# Fitting a nanobody to a TIGR02391 family protein

This site on a TIGR02391 family protein from Eggerthella mixes charged lysine, arginine and glutamate side chains with greasy methionine and leucine. A binder has to cover the nonpolar surface without stranding those charges away from water or a partner. All structures and outcomes here are computed predictions, not measurements, and real binding may differ.

Target: MVAFELFAIAHNLNAELSTLGITSKEAENDSSLYDHLIVNESLREKTRELYFDGHYTRVIEEAFKLIDNLVKEKASIAPSSSLTGSKLMQMAFSRERPLLRLNQGSSASEADEQLGYMQLFAGCMTGVRNPRAHDANWKDSKMQALQLLVFAEHLIEKVEMAQINEL

Starting nanobody: QVQLVESGGGLVQAGGSLRLSCTASGYTFNFDDMAWYRQAPGKERELVAAIFTDGRTKYADSVKGRFTISRDNTKNTVSLQMDSLKPEDTAVYYCNAIIFDTERLTEEEFWGQGTQVTVSS

A model of the two together, with the target as the first chain:
Amino acid sequence: MVAFELFAIAHNLNAELSTLGITSKEAENDSSLYDHLIVNESLREKTRELYFDGHYTRVIEEAFKLIDNLVKEKASIAPSSSLTGSKLMQMAFSRERPLLRLNQGSSASEADEQLGYMQLFAGCMTGVRNPRAHDANWKDSKMQALQLLVFAEHLIEKVEMAQINEL
Amino acid sequence: QVQLVESGGGLVQAGGSLRLSCTASGYTFNFDDMAWYRQAPGKERELVAAIFTDGRTKYADSVKGRFTISRDNTKNTVSLQMDSLKPEDTAVYYCNAIIFDTERLTEEEFWGQGTQVTVSS
């Protein structure tokens, strides 16, 4: 009698779960895109759980806060420094007196790269990070988060490859 | 029109000291980065010391421990204290400043005329 009741309960519960559409396969399919495209360990540590939990605006904000912190760290600027965001990026990647050099500065194309990436870093703080940090109602899709995470990984690679500009 | 004006250069014996000063004339600006450069005859202009927006400093290896850069933002002044001077420090010293334009994402750079420092042996 008890065994029949336990089987009946288990069967009904399994059927109810199936009708609610609760499966792990949909989560596994989504994981292959993120895990395929986002390979930087620091970025994964900050964003993977948030991404799979569906917190897309927070994912993007955290990715670009990580970039701000990595630039501070590599340029030896204290984490407590009030220097952050667009001004930080302009000082760090300055064309004239950089703290972080993206190339040797030996050609017009290399000068363009240094200036252009400074503008990309600074513009991302203003256009990507700040709206999401300051507007609690900002919403992003899964696809927007993945696109911006791929871009964030590219920018992180630039920071990691940069040379500290010693005098 | 912003002009940077250097003062404090001159002739000094080896082992001596000089203090260079640089002040913006006219309009008051909050410069972001300020620096001292020097150029000896027949040589390229080189960075000597910089003081950044956050107050941190960097020095050329040849002057570390002997030179000290400082700024006074209320007077918009940058100074270079030069101690234990060597004949190799003989050069024209130039004041430099940068303003970061956060709206245009550009830099605006300003230079002084230079002041001569001569260190005799």

Numbering is sequential along each chain, not an antibody scheme. Each step mutates the incumbent, the best nanobody so far.

## 1. Phe52Trp

Phe52Trp in CDR2 is predicted to be neutral. Either ring rests against the target's Met91 and Leu99, so the larger one finds no new partner. Phe52 stays.

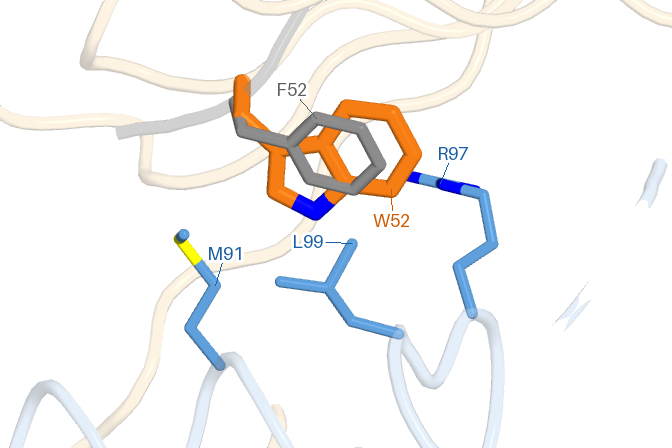
Phe52Trp, with the old side chain in gray, the new in orange, and target Met91, Arg97 and Leu99 in blue. Here and below, any dashes link polar atoms that lie close in one sampled model; the text goes by what most predictions agree on, which may be fewer bonds.

## 2. Arg104Tyr

In CDR3, Arg104Tyr is predicted to be tolerated, without improving on the incumbent. Neither side chain makes lasting contact with the target.

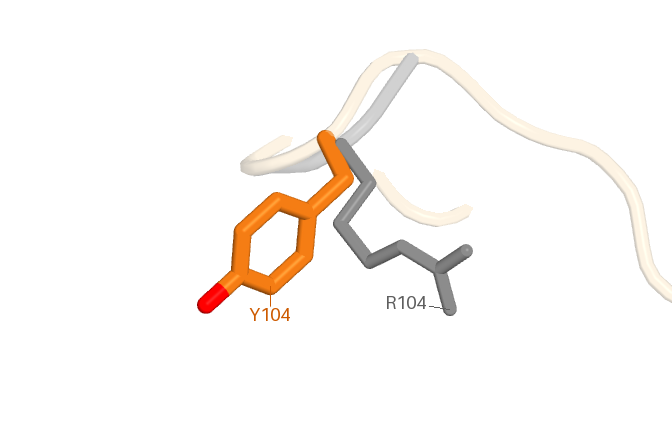
Arg104Tyr, with no target residue near enough to draw.

## 3. Ile98Lys

Ile98Lys is predicted to be severely damaging and is discarded. The CDR3 isoleucine lies against target Arg97, whereas the lysine variant cannot be placed reliably on the target. Repulsion between neighboring positive charges is a plausible cause.

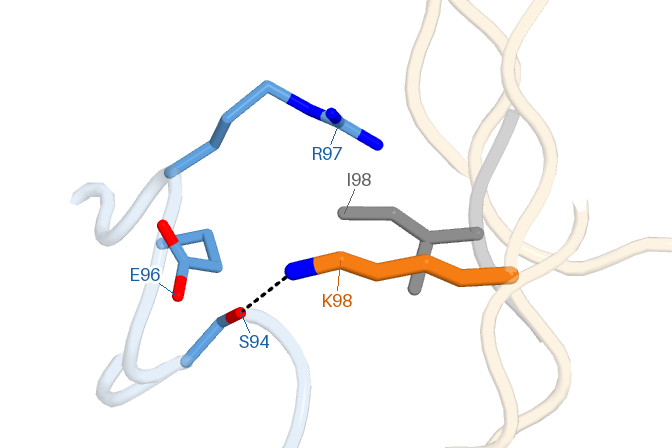
Ile98Lys beside target Ser94, Glu96 and Arg97.

## 4. Ile98Leu

Ile98Leu outperforms the incumbent in silico and replaces it. Leucine keeps the contact with target Arg97 and also reaches Glu96, suggesting that its branching better fits their carbon stems. Elsewhere, binder Asp54 meets target Met91 and binder Phe100 gains a backbone hydrogen bond to target Lys87, while binder Asp101 loses one to target Gln90.

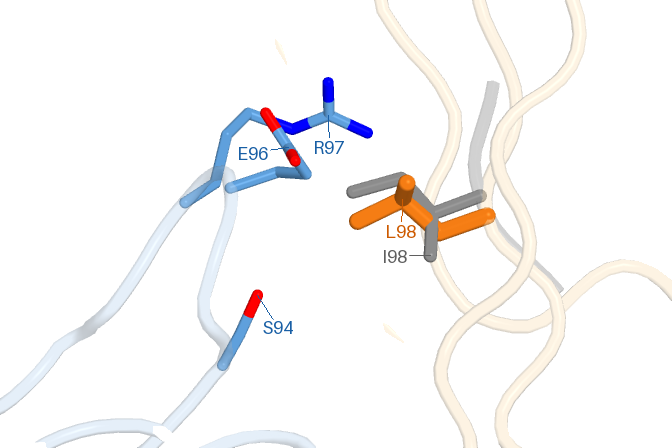
Ile98Leu beside target Ser94, Glu96 and Arg97.

## 5. Asp32Ala and Thr102Tyr

Together, Asp32Ala and Thr102Tyr are expected to reduce affinity sharply, and both are dropped. Alanine removes CDR1's salt bridge to target Lys87. In CDR3, tyrosine still touches that lysine but trades target Ser86 for Gln90. Binder Phe100 also loses its packing and hydrogen bond with Lys87. Either mutation could be responsible.

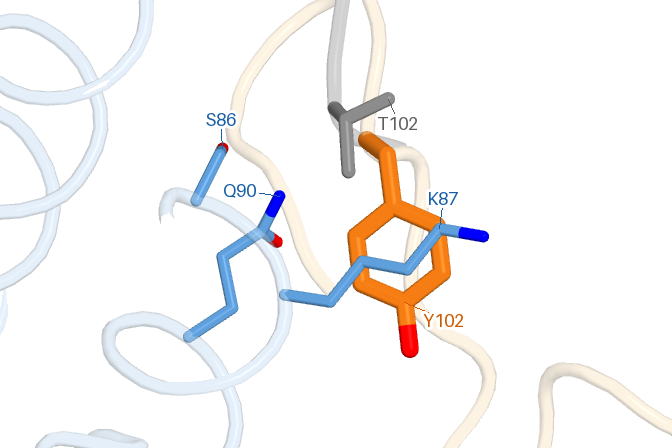
Thr102Tyr with target Ser86, Lys87 and Gln90.

## 6. Phe52Tyr and Thr102Phe

The pair Phe52Tyr and Thr102Phe underperforms badly in silico, so the incumbent stands. Tyrosine adds target Met91 to the existing Leu99 contact, while Phe102 shifts from target Ser86 to Gln90. Binder Asp32 and Phe100 both stop packing against target Lys87. A ring at 102 may crowd that lysine's other partners, though it is never tested alone.

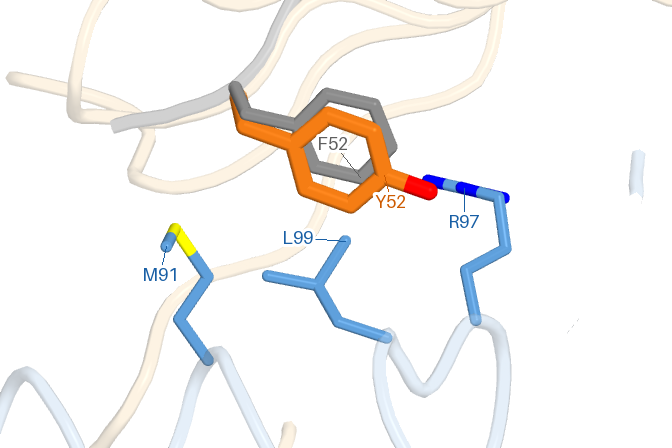
Phe52Tyr with target Met91, Arg97 and Leu99.

## 7. Leu98Met and Glu107Ser

Combining Leu98Met with Glu107Ser in CDR3 is predicted to be deleterious, and neither is kept. Methionine preserves leucine's contacts. Binder Glu107, however, hydrogen-bonds to target Ser94 and the backbone of Arg95 and Glu96, while serine bonds only to Glu96. The shorter side chain probably cannot span this loop, which may outweigh removing a negative charge near Glu96.

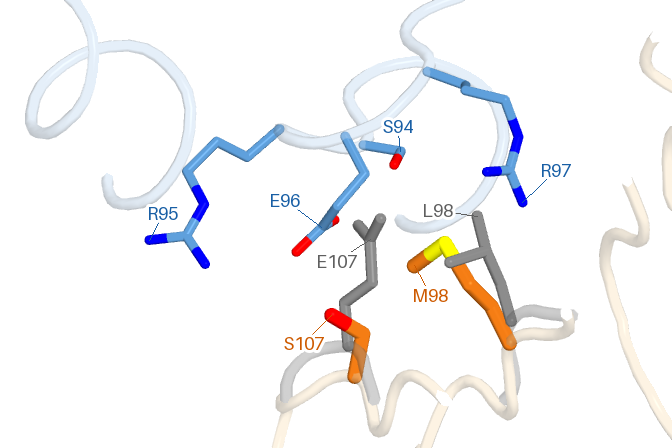
Leu98Met and Glu107Ser along target Ser94, Arg95, Glu96 and Arg97.

## 8. Ala50Asp and Thr106Asn

The predicted effect of Ala50Asp with Thr106Asn is neutral, leaving the incumbent in place. Where CDR2's alanine only grazes target Arg97, aspartate forms a salt bridge, as does binder Asp33. Meanwhile, binder position 106 loses its backbone hydrogen bond to target Gln90, and some packing disappears elsewhere. Gains and losses may cancel.

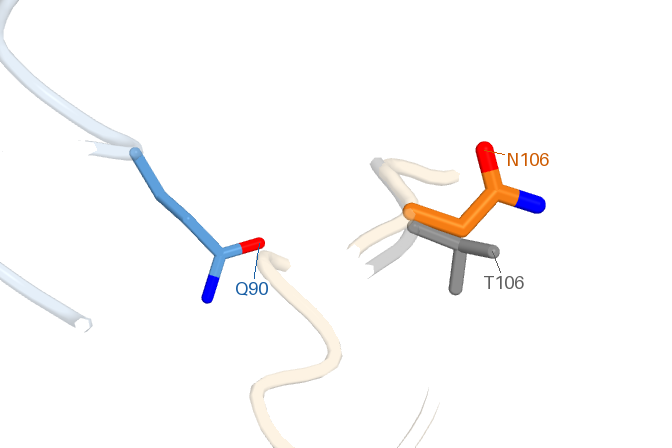
Thr106Asn next to target Gln90.

## 9. Asp32Tyr and Phe100Leu

Asp32Tyr plus Phe100Leu is predicted to be highly damaging and is rejected. The pair removes both the charge partner of target Lys87 and a ring that covers target Lys87, Gln90, Met91 and Ser94. No dependable model of the complex emerges, so the new contacts are unknown.

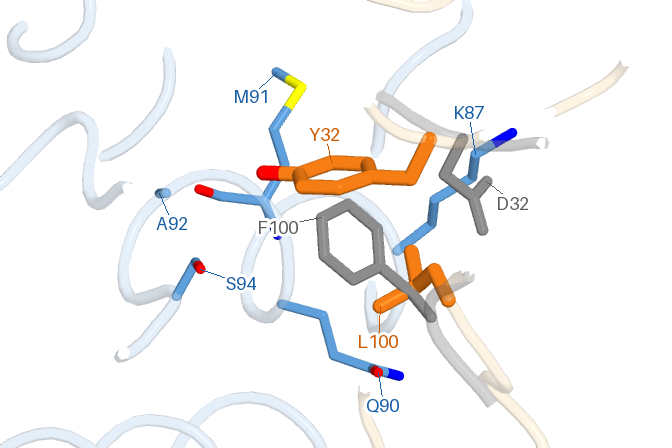
Asp32Tyr and Phe100Leu with target Lys87, Gln90, Met91 and Ser94.

## 10. Thr53Leu and Leu105Ile

Thr53Leu and Leu105Ile are jointly expected to enhance affinity, and both enter the incumbent. In CDR2, threonine merely brushes target Leu83 and Met91, whereas leucine settles against Lys87 and Met91. Binder Ile105 retains leucine's contacts with target Gln119 and Ala122. Binder Arg56 gains packing on target Leu99 but loses a hydrogen bond to Ser76. Better nonpolar coverage from position 53 is a likely but unisolated explanation.

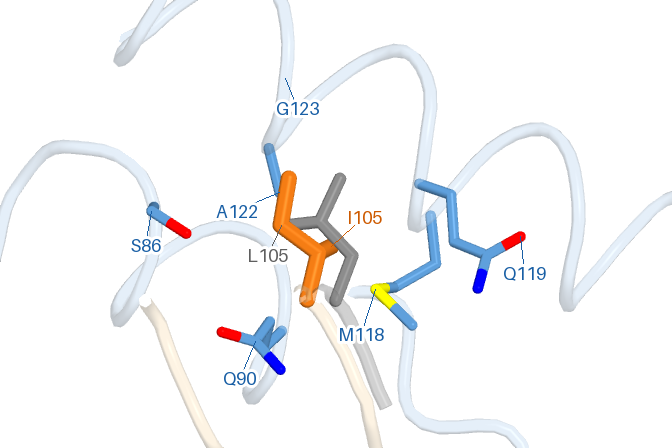
Leu105Ile near target Gln90, Met118, Gln119 and Ala122.

## 11. Tyr59Val and Ala97Gly

Tyr59Val with Ala97Gly is predicted to be tolerated but is not carried forward. Valine, like tyrosine, only skims target Leu167, and glycine gives up a marginal contact with target Arg97.

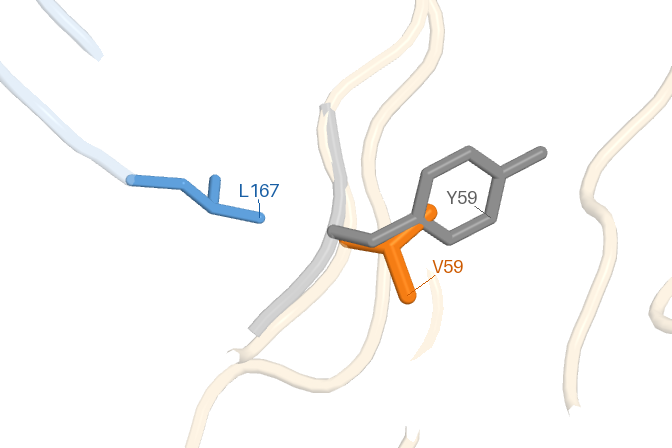
Tyr59Val beside target Leu167.

## 12. Asp32Gln

On its own, Asp32Gln underperforms in silico, so aspartate stays. Uncharged glutamine loses the salt bridge and packing with target Lys87, and binder Phe100 lets go of that lysine too. This single mutation suggests that the aspartate both pairs with Lys87 and positions it for other contacts.

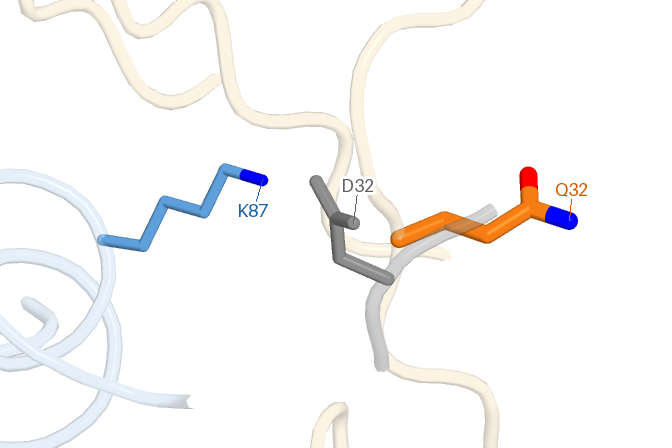
Asp32Gln beside target Lys87.

## 13. Phe29Gly and Glu109Ala

Phe29Gly together with Glu109Ala is predicted to be advantageous, giving a new incumbent. Position 29 in CDR1 has no persistent target contact before or after. In CDR3, Glu109 presses against target Glu96, while alanine hardly reaches it, plausibly relieving charge repulsion. Binder Leu53 also gains target Leu83, and binder Arg56 recovers its bond to target Ser76. The two mutations' shares cannot be separated.

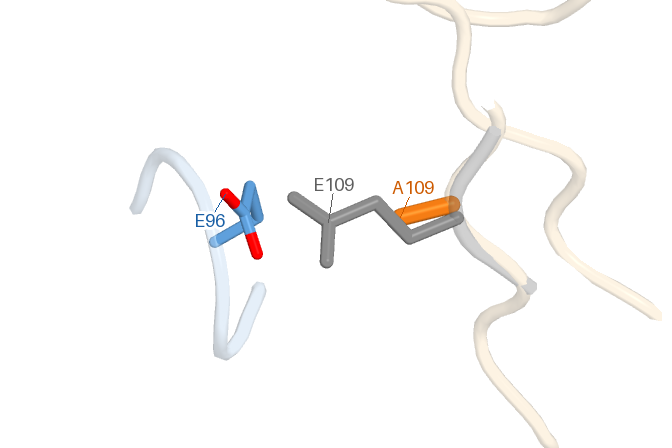
Glu109Ala beside target Glu96.

## 14. Asn96Gly and Thr102Asn

A large drop in affinity is expected from Asn96Gly with Thr102Asn, so neither is adopted. Glycine forfeits a hydrogen bond to target Arg97. Binder Asn102 gains hydrogen bonds to target Ser86 and Gln90, yet binder Phe100 again stops packing against target Lys87. The new bonds apparently do not repay these losses.

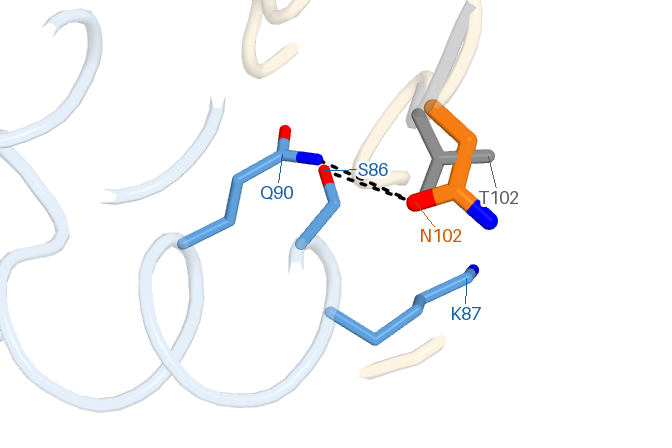
Thr102Asn with target Ser86, Lys87 and Gln90.

## 15. Tyr59Trp

Tyr59Trp is predicted to be neutral, and the incumbent holds. Even this larger CDR2 ring makes only glancing contact with target Leu167.

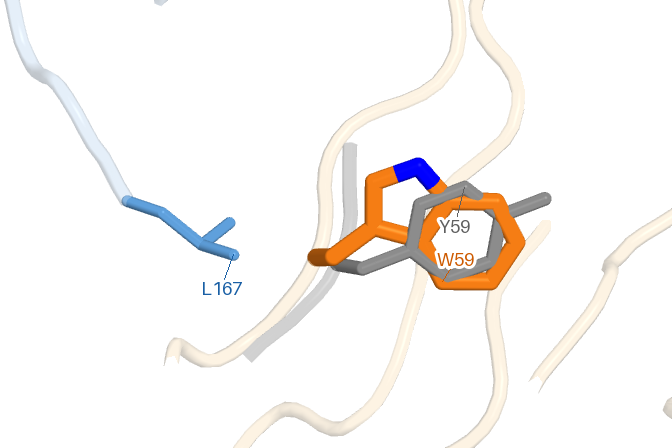
Tyr59Trp beside target Leu167.

## What this target wants

The best design carries Phe29Gly, Thr53Leu, Ile98Leu, Leu105Ile and Glu109Ala. It far outperforms the starting nanobody in silico, with a confidently modelled interface.

Final nanobody: QVQLVESGGGLVQAGGSLRLSCTASGYTGNFDDMAWYRQAPGKERELVAAIFLDGRTKYADSVKGRFTISRDNTKNTVSLQMDSLKPEDTAVYYCNALIFDTERITEEAFWGQGTQVTVSS

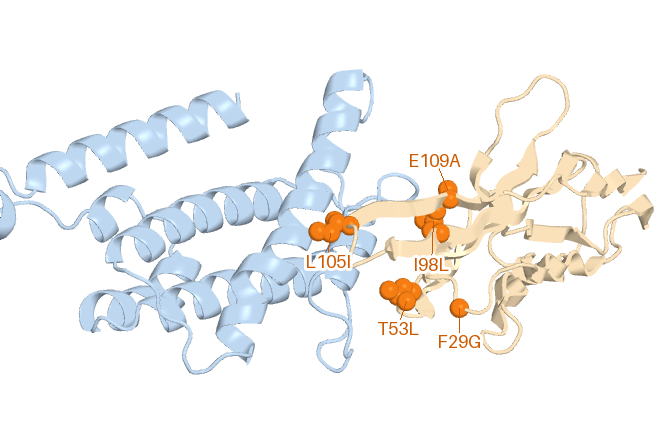
The final complex, with the target pale blue, the binder pale orange and the mutated side chains as orange spheres.

The predictions favor surrounding target Lys87 with the binder's acidic Asp32, aromatic Phe100 and small Thr102. Every variant that loses Phe100's packing on that lysine fares worse. Nonpolar binder residues suit the nearby surface: leucine at 53 on target Leu83 and Met91, a ring at 52 on target Leu99, and an aliphatic side chain at 105 on target Gln119 and Ala122.

Along the target's Ser94 to Arg97 loop, the models favor a binder with leucine at 98, hydrogen bonds from Tyr37, Asn96 and Glu107, and probably a small uncharged residue at 109. Binder Arg56 and Lys58 bond to the target's backbone, though neither is varied, while positions 59 and 104 appear permissive.

The predictions argue against lysine at binder position 98 and against losing the charge at 32. With less certainty, since the mutations come in pairs, they also disfavor enlarging 102 or trimming 96, 100 or 107.